Engineer: The target is a ubiquitin-like domain-containing protein from Percomorphaceae: MGKIYQVVVHGLRGEKMIIDLCNTEEQMQKMTVLQLKEKIAQRLPESAGEESLRLIFTDKMLDEDSKLLSEYGIQNLSVIHMVIKVPGGLQMSPQPSAL

The starting design is a 65-residue minibinder: LKAFERLIEALERNVVDEEDVENLKRLYSEFEREVEENEEDEEIRRTYLTTFRVYVNYIIEEVRQ

Predicted complex (target, then binder):
Amino acid sequence: MGKIYQVVVHGLRGEKMIIDLCNTEEQMQKMTVLQLKEKIAQRLPESAGEESLRLIFTDKMLDEDSKLLSEYGIQNLSVIHMVIKVPGGLQMSPQPSAL
Amino acid sequence: LKAFERLIEALERNVVDEEDVENLKRLYSEFEREVEENEEDEEIRRTYLTTFRVYVNYIIEEVRQ
């Protein structure tokens, strides 16, 4: 019986989505920030790519794509806050969430 | 309007100069005070104290570079 490792992603306005990461502890221990960003981007509209994502866990920006999630202390069901940054600083309606 | 919503609106705007930075700092301080004064505030708004501080500092650093 496989276990699914997940994180909960919150947008600035409290939007919530659950991201499935992997199904083994070994995979979870090897997962990088870049891989997390890629999985989140798959749930977002095509206009939002991983380059536009800023992720925050507790008191830290996840700003080193090659670091492991475990190095930040991220584990199953951790809450990750997400901000989508648009290059050029356009002021637009809130970006659509995946849901 | 609560300070939470004003801060979110400010975070969604383009922050380009020091006046914008000062406004953002003020709104964050108002949000922080509102959360501290309301012990029954929603837990989700309490978790945003740290998140907004981290992101506000990030924005300020980008403006000043």

Where does it sit?

Analyst: On the target's strand residues R54, I56, H81 and V83 and nearby loops. Binder helix 1 meets target L12 and R13, while helix 3 lies across the strands and reaches target D59, M61 and K85. All structures and outcomes here are computed predictions, not measurements.

Engineer: Binder loop residue N14 grazes target G88 and G89. With N14E, would predicted binding get stronger?

Analyst: No, it stays about the same. The glutamate packs on both glycines and hydrogen-bonds to their backbone, but these contacts bring no clear gain. The starting design remains the incumbent, the best so far.

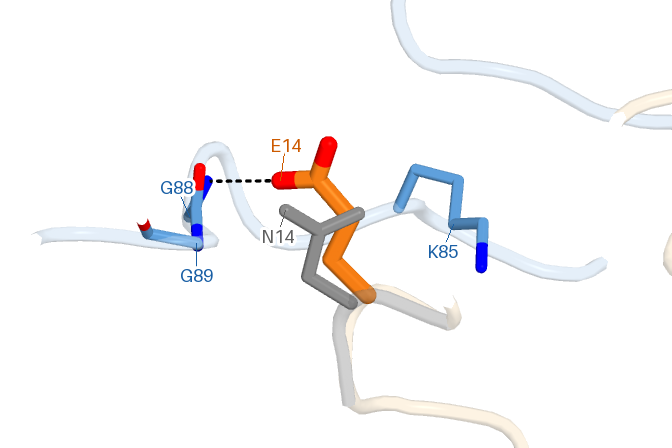
N14E near target K85, G88 and G89, with the old side chain gray, the new one orange and target residues blue. The close-ups each come from a single predicted structure, whose polar contacts are dashed; a bond that most other predictions lack is treated as absent in the text.

Engineer: I8, in helix 1, packs on target L12 and R13. Would you expect I8E to loosen the hold?

Analyst: Yes, the predicted hold loosens, and no reliable pose emerges. Glutamate could pair with arginine, but it probably makes a poor neighbour for leucine.

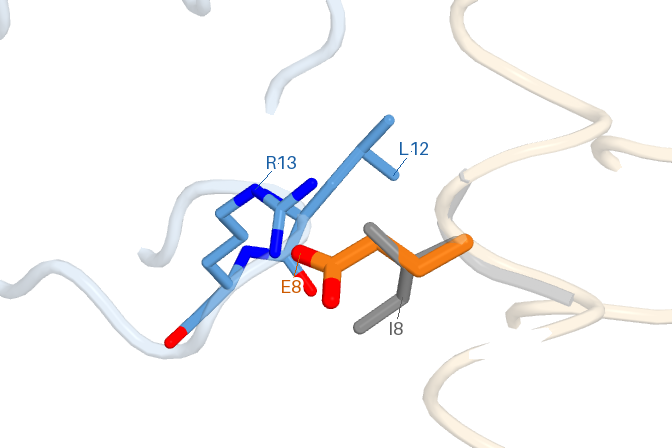
I8E beside target L12 and R13.

Engineer: Y55, in helix 3, rests on target I56 and V83. Can Y55A be regarded as beneficial?

Analyst: No, it is predicted to be detrimental, and the binder's placement becomes uncertain. A methyl group likely cannot cover the hydrophobic patch as the ring does.

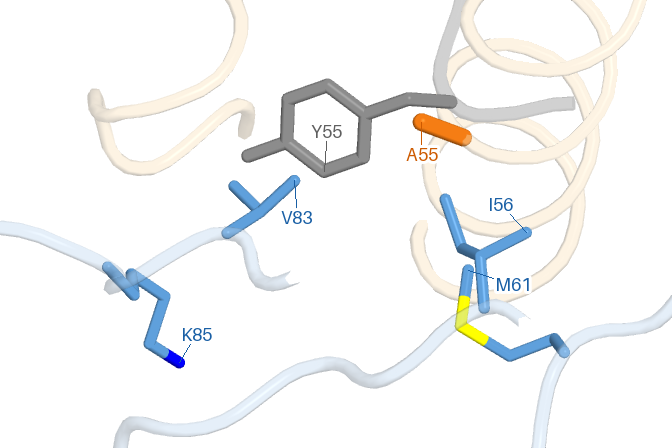
Y55A with target I56, M61, V83 and K85.

Engineer: Binder L11 brushes target L12, N14 skims the glycines, and Y55 covers target I56 and V83. Should a variant with L11Y, N14S and Y55V bind worse than the incumbent?

Analyst: Yes, worse in the prediction, with no dependable pose. Losing the ring at 55 is a plausible cause, given the alanine result, but these three changes cannot be separated.

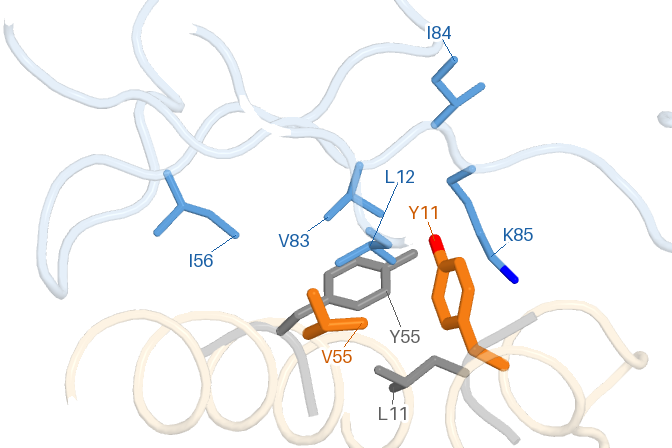
Y55V and L11Y with target L12, I56, V83 and K85.

Engineer: Binder V54 packs on target I56, D59 and M61. Does V54T make the binder less effective?

Analyst: No, it is predicted to be more effective, and V54T joins the incumbent. Threonine keeps those contacts and adds target K60. It retains valine's branched shape, while its hydroxyl probably suits the edge of this charged loop better.

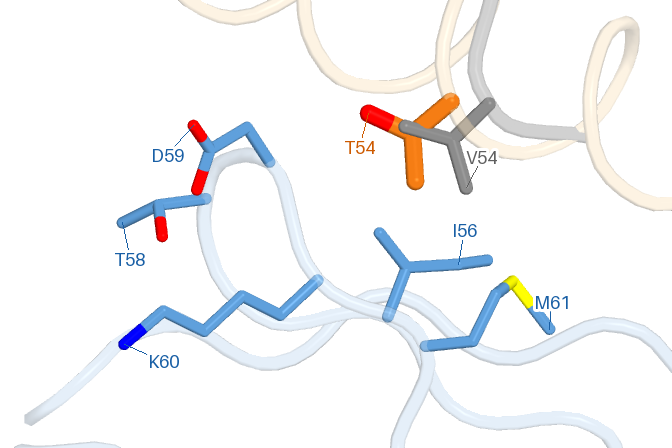
V54T with target I56, T58, D59, K60 and M61.

Engineer: F52, in helix 3, packs on target L12. Is F52M an improvement over the incumbent?

Analyst: No, it is a predicted step backward. Methionine makes no lasting target contact, and the pose shifts. Binder D17, E19 and D20 reach target K85, but I8 leaves target L12 and R13, and Y55 leaves target R54. The rigid ring may hold the binder in register.

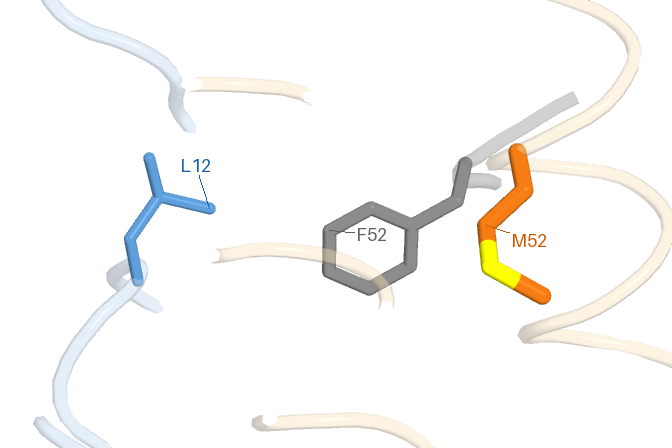
F52M beside target L12.

Engineer: Binder F4 packs on target R13. The binder's own R13 makes a backbone hydrogen bond to target K85, which binder I59 grazes. Would F4M, R13S and I59K together strengthen binding?

Analyst: No, predicted binding weakens instead. M4 only brushes target L12, and S13 and K59 keep no steady contact. Binder T54 also loses target M61, and Y55 loses target I56. The central packing seems disturbed, though no single change can be blamed.

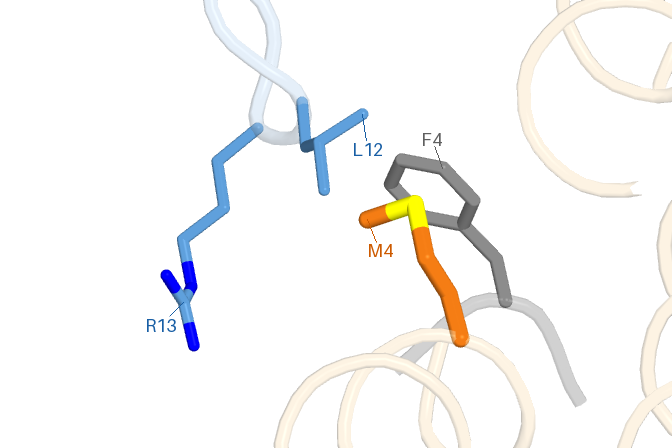
F4M near target L12 and R13.

Engineer: Binder E9 lightly touches target R13, E12 forms a salt bridge with it, and F52 sits on target L12. Would you expect E9R, E12M and F52Y to loosen the hold?

Analyst: Yes, the modelled hold loosens greatly, leaving no trustworthy pose. Removing two acids and adding a positive charge near target R13 is probably unfavorable, and the new hydroxyl at 52 may also contribute.

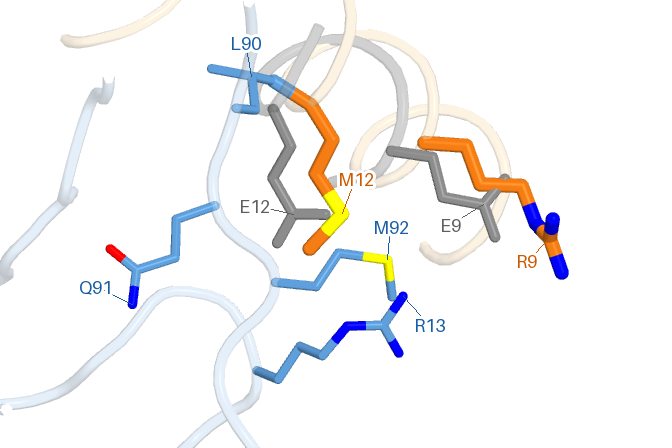
E12M and E9R with target R13, L90, Q91 and M92.

Engineer: Binder T54 contacts target I56, D59, K60 and M61. Can T54Q be regarded as beneficial?

Analyst: No, it is predicted to be highly detrimental, and the docking is unresolved. Valine and threonine both fit, so glutamine is likely too long for this spot.

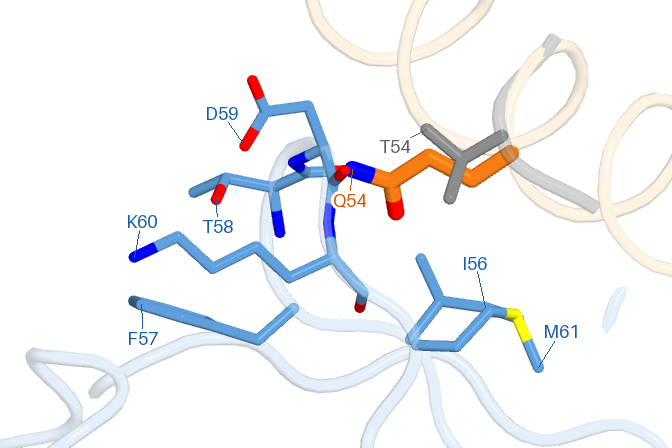
T54Q against the target stretch from I56 to M61.

Engineer: Back to binder F52, which leans on target L12. Should the F52Q variant bind worse than the incumbent?

Analyst: Yes, far worse by prediction, with no settled pose. A polar amide presumably replaces the ring's hydrophobic packing even less well than methionine does.

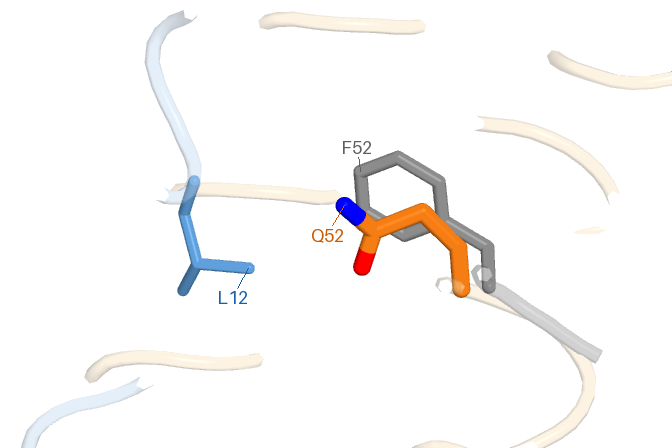
F52Q beside target L12.

Engineer: Binder I8 packs on target L12 and R13, L11 has a backbone hydrogen bond to target K85, and Y58 rests on target M61. Do I8F, L11I and Y58F make the binder less effective?

Analyst: Yes, less effective in the model. F8 keeps both partners, I11 just grazes target L12 and V83, and F58 packs on target R54 and M61. Extra bulk at 8 or the lost backbone bond could matter, but the contacts do not single out a cause.

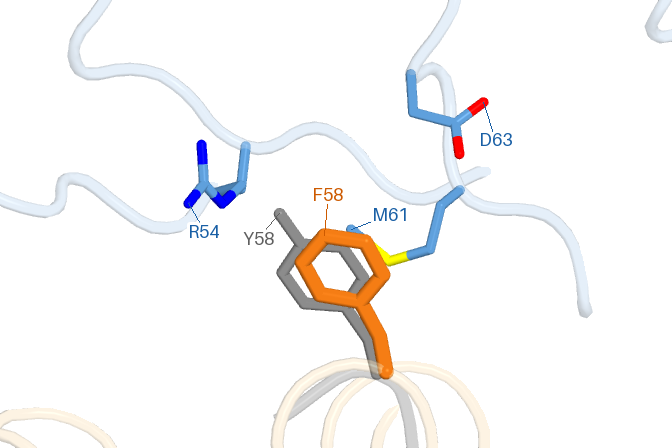
Y58F with target R54, M61 and D63.

Engineer: Binder I8 is still against target L12 and R13. Is I8V an improvement?

Analyst: Yes, a predicted improvement, so the incumbent now carries I8V and V54T. Valine keeps both contacts, binder L11 now packs on target L12, and binder E62 gains a salt bridge with target R54. A smaller hydrophobic side chain may let the helices settle more snugly.

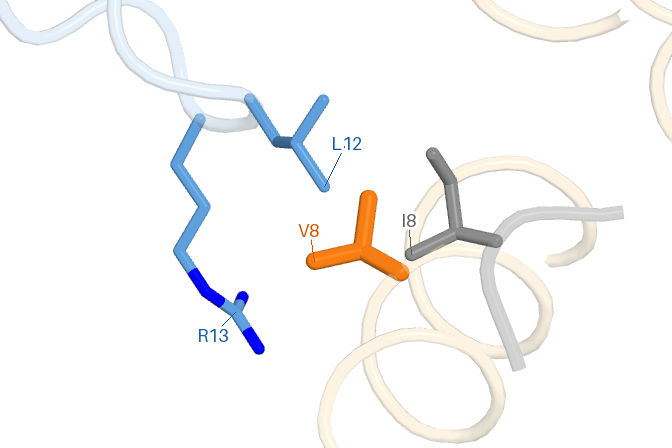
I8V beside target L12 and R13.

Engineer: E5, in helix 1, forms a salt bridge with target R13. With E5W, would binding get stronger?

Analyst: No, it is expected to weaken. Tryptophan packs on the arginine, but that apparently does not make up for the lost charge pairing.

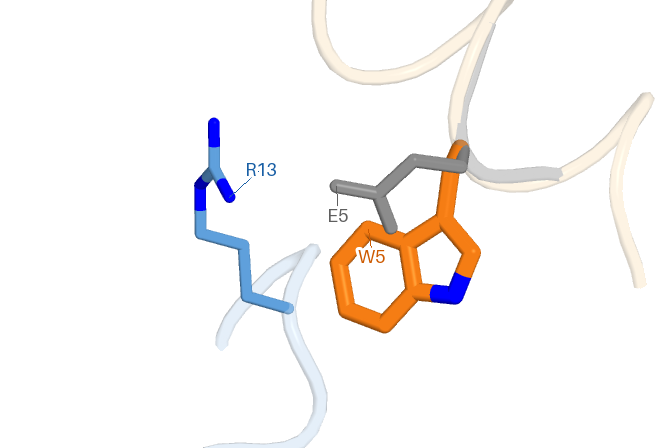
E5W beside target R13.

Engineer: Binder V8 packs on target L12 and R13, E9 skims that arginine, and L11 packs on that leucine. Would you expect V8E, E9Q and L11V to loosen the hold?

Analyst: Yes, the predicted hold is much looser, and no convincing pose remains. This agrees with the earlier glutamate at 8, though the other two changes may add to the loss.

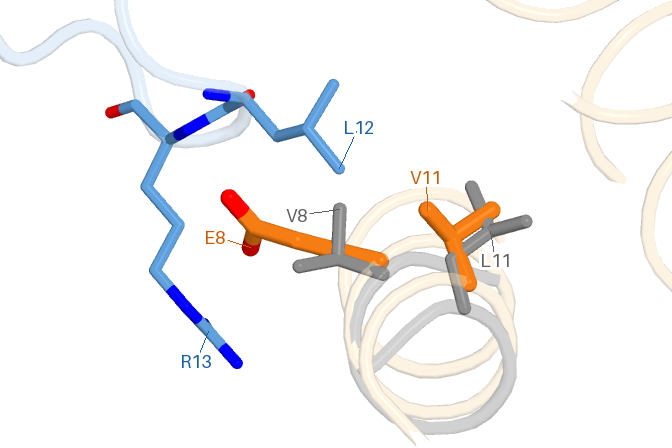
V8E and L11V with target L12 and R13.

Engineer: Binder N14 brushes target K85, V86 and G88. F52 sits on target L12, and Y55 now covers target R54, I56, M61 and V83. Can N14H, F52W and Y55V be regarded as beneficial?

Analyst: No, the prediction is strongly detrimental, and the binder cannot be placed with confidence. Enlarging one ring while removing the other plausibly spoils the fit, but their shares are unknown.

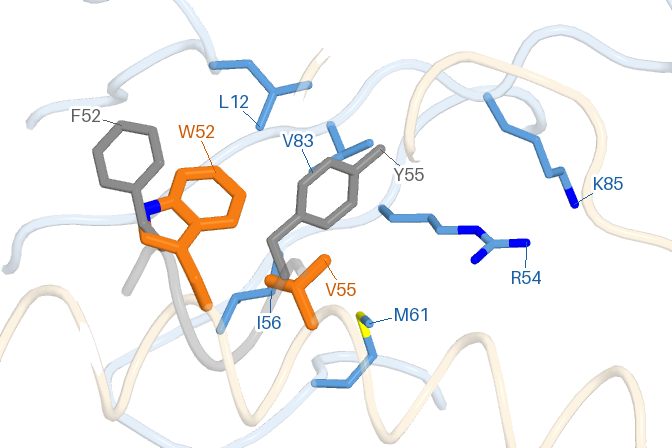
Y55V and F52W with target L12, R54, I56, M61 and V83.

Engineer: Binder T51 packs on target I56 and H81 and hydrogen-bonds to the histidine. Should the T51A variant bind worse than the incumbent?

Analyst: No, predicted binding is about the same, so the incumbent stays. Alanine still packs on both residues. Binder Y48 gains contacts with target H10 and H81, including a hydrogen bond to H10, while E5 and E62 lose their salt bridges. The hydroxyl looks dispensable, perhaps because these shifts offset one another.

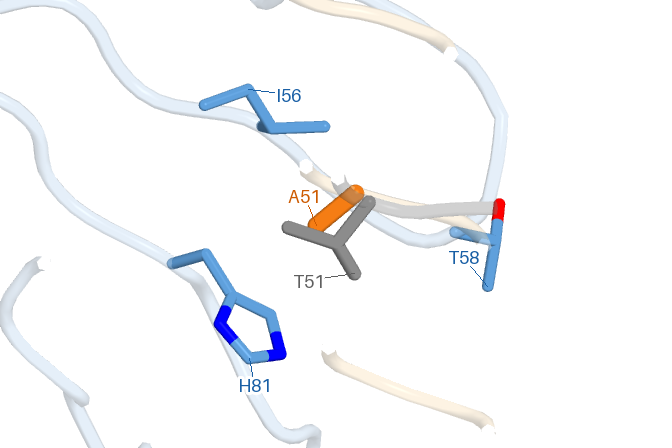
T51A with target I56, T58 and H81.

Engineer: Take binder F52 again, packed on target L12. Does F52D make the binder less effective?

Analyst: Yes, it is predicted to be far less effective, with no credible pose. A short, charged side chain loses the ring's surface and is probably costly to bury against leucine.

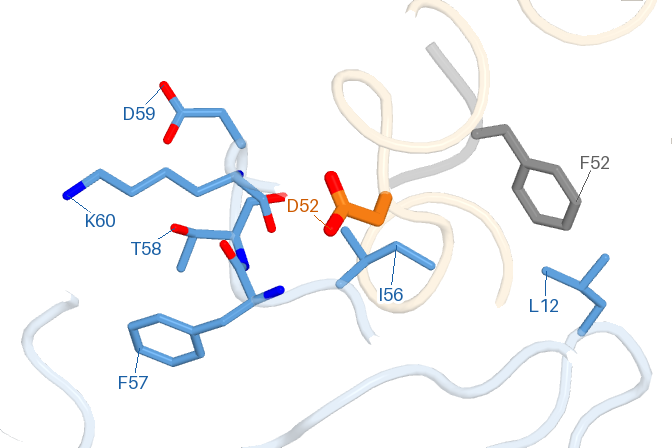
F52D with target L12, I56 and D59.

Engineer: In helix 3, I44 and Y48 have no steady target contact in the incumbent, and T47 grazes target H81. Is the variant with I44R, T47I and Y48M an improvement?

Analyst: Yes, a large predicted improvement, and all three changes are kept. The contacts do not explain it: R44 and M48 form no lasting ones, I47 still only grazes target H81, and binder T51 loses its hydrogen bond to that histidine. The effect may be indirect, through the binder's own fold, and no single change can be credited.

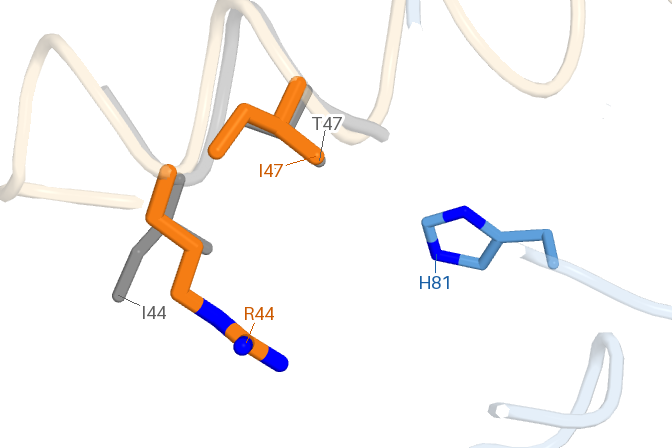
T47I and I44R near target H81.

Engineer: Which design comes out best overall?

Analyst: That one, carrying I8V, I44R, T47I, Y48M and V54T. Its interface is confidently modelled, and it is predicted to bind far better than the start: LKAFERLVEALERNVVDEEDVENLKRLYSEFEREVEENEEDEERRRIMLTTFRTYVNYIIEEVRQ

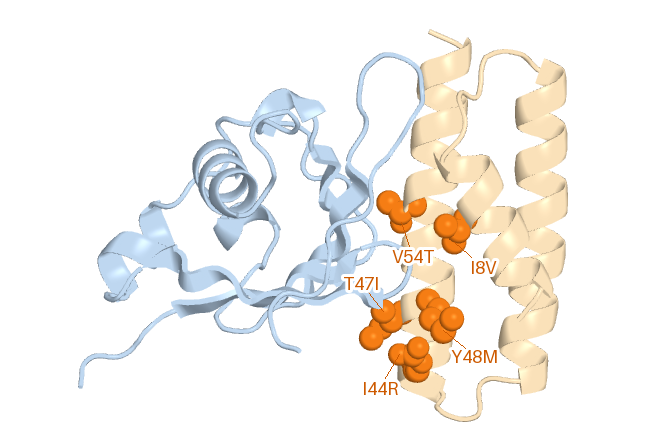
The final complex, with the target pale blue, the binder pale orange and side chains that differ from the start as orange spheres.

Engineer: What does this target want from a binder?

Analyst: Around target L12 and R13, the predictions favor phenylalanine at binder 52 against the leucine, a small hydrophobic residue such as valine at 8, and glutamates at 5 and 12 to pair with the arginine.

Across the strands, they favor tyrosine at binder 55, which covers target R54, I56, M61 and V83, and a compact threonine at 54 against target I56 and the D59 to M61 loop. Binder Y58 and E62 support this by packing on and pairing with target R54, respectively. Binder 51 can be threonine or alanine beside target H81. R44, I47 and M48 are favored as a set, for reasons that remain unclear.

The predictions argue against glutamate at binder 8, tryptophan at 5, a long side chain like glutamine at 54, and giving up the ring at 52 or 55. Added hydrogen bonds, like those from binder 14, do not by themselves mean stronger predicted binding.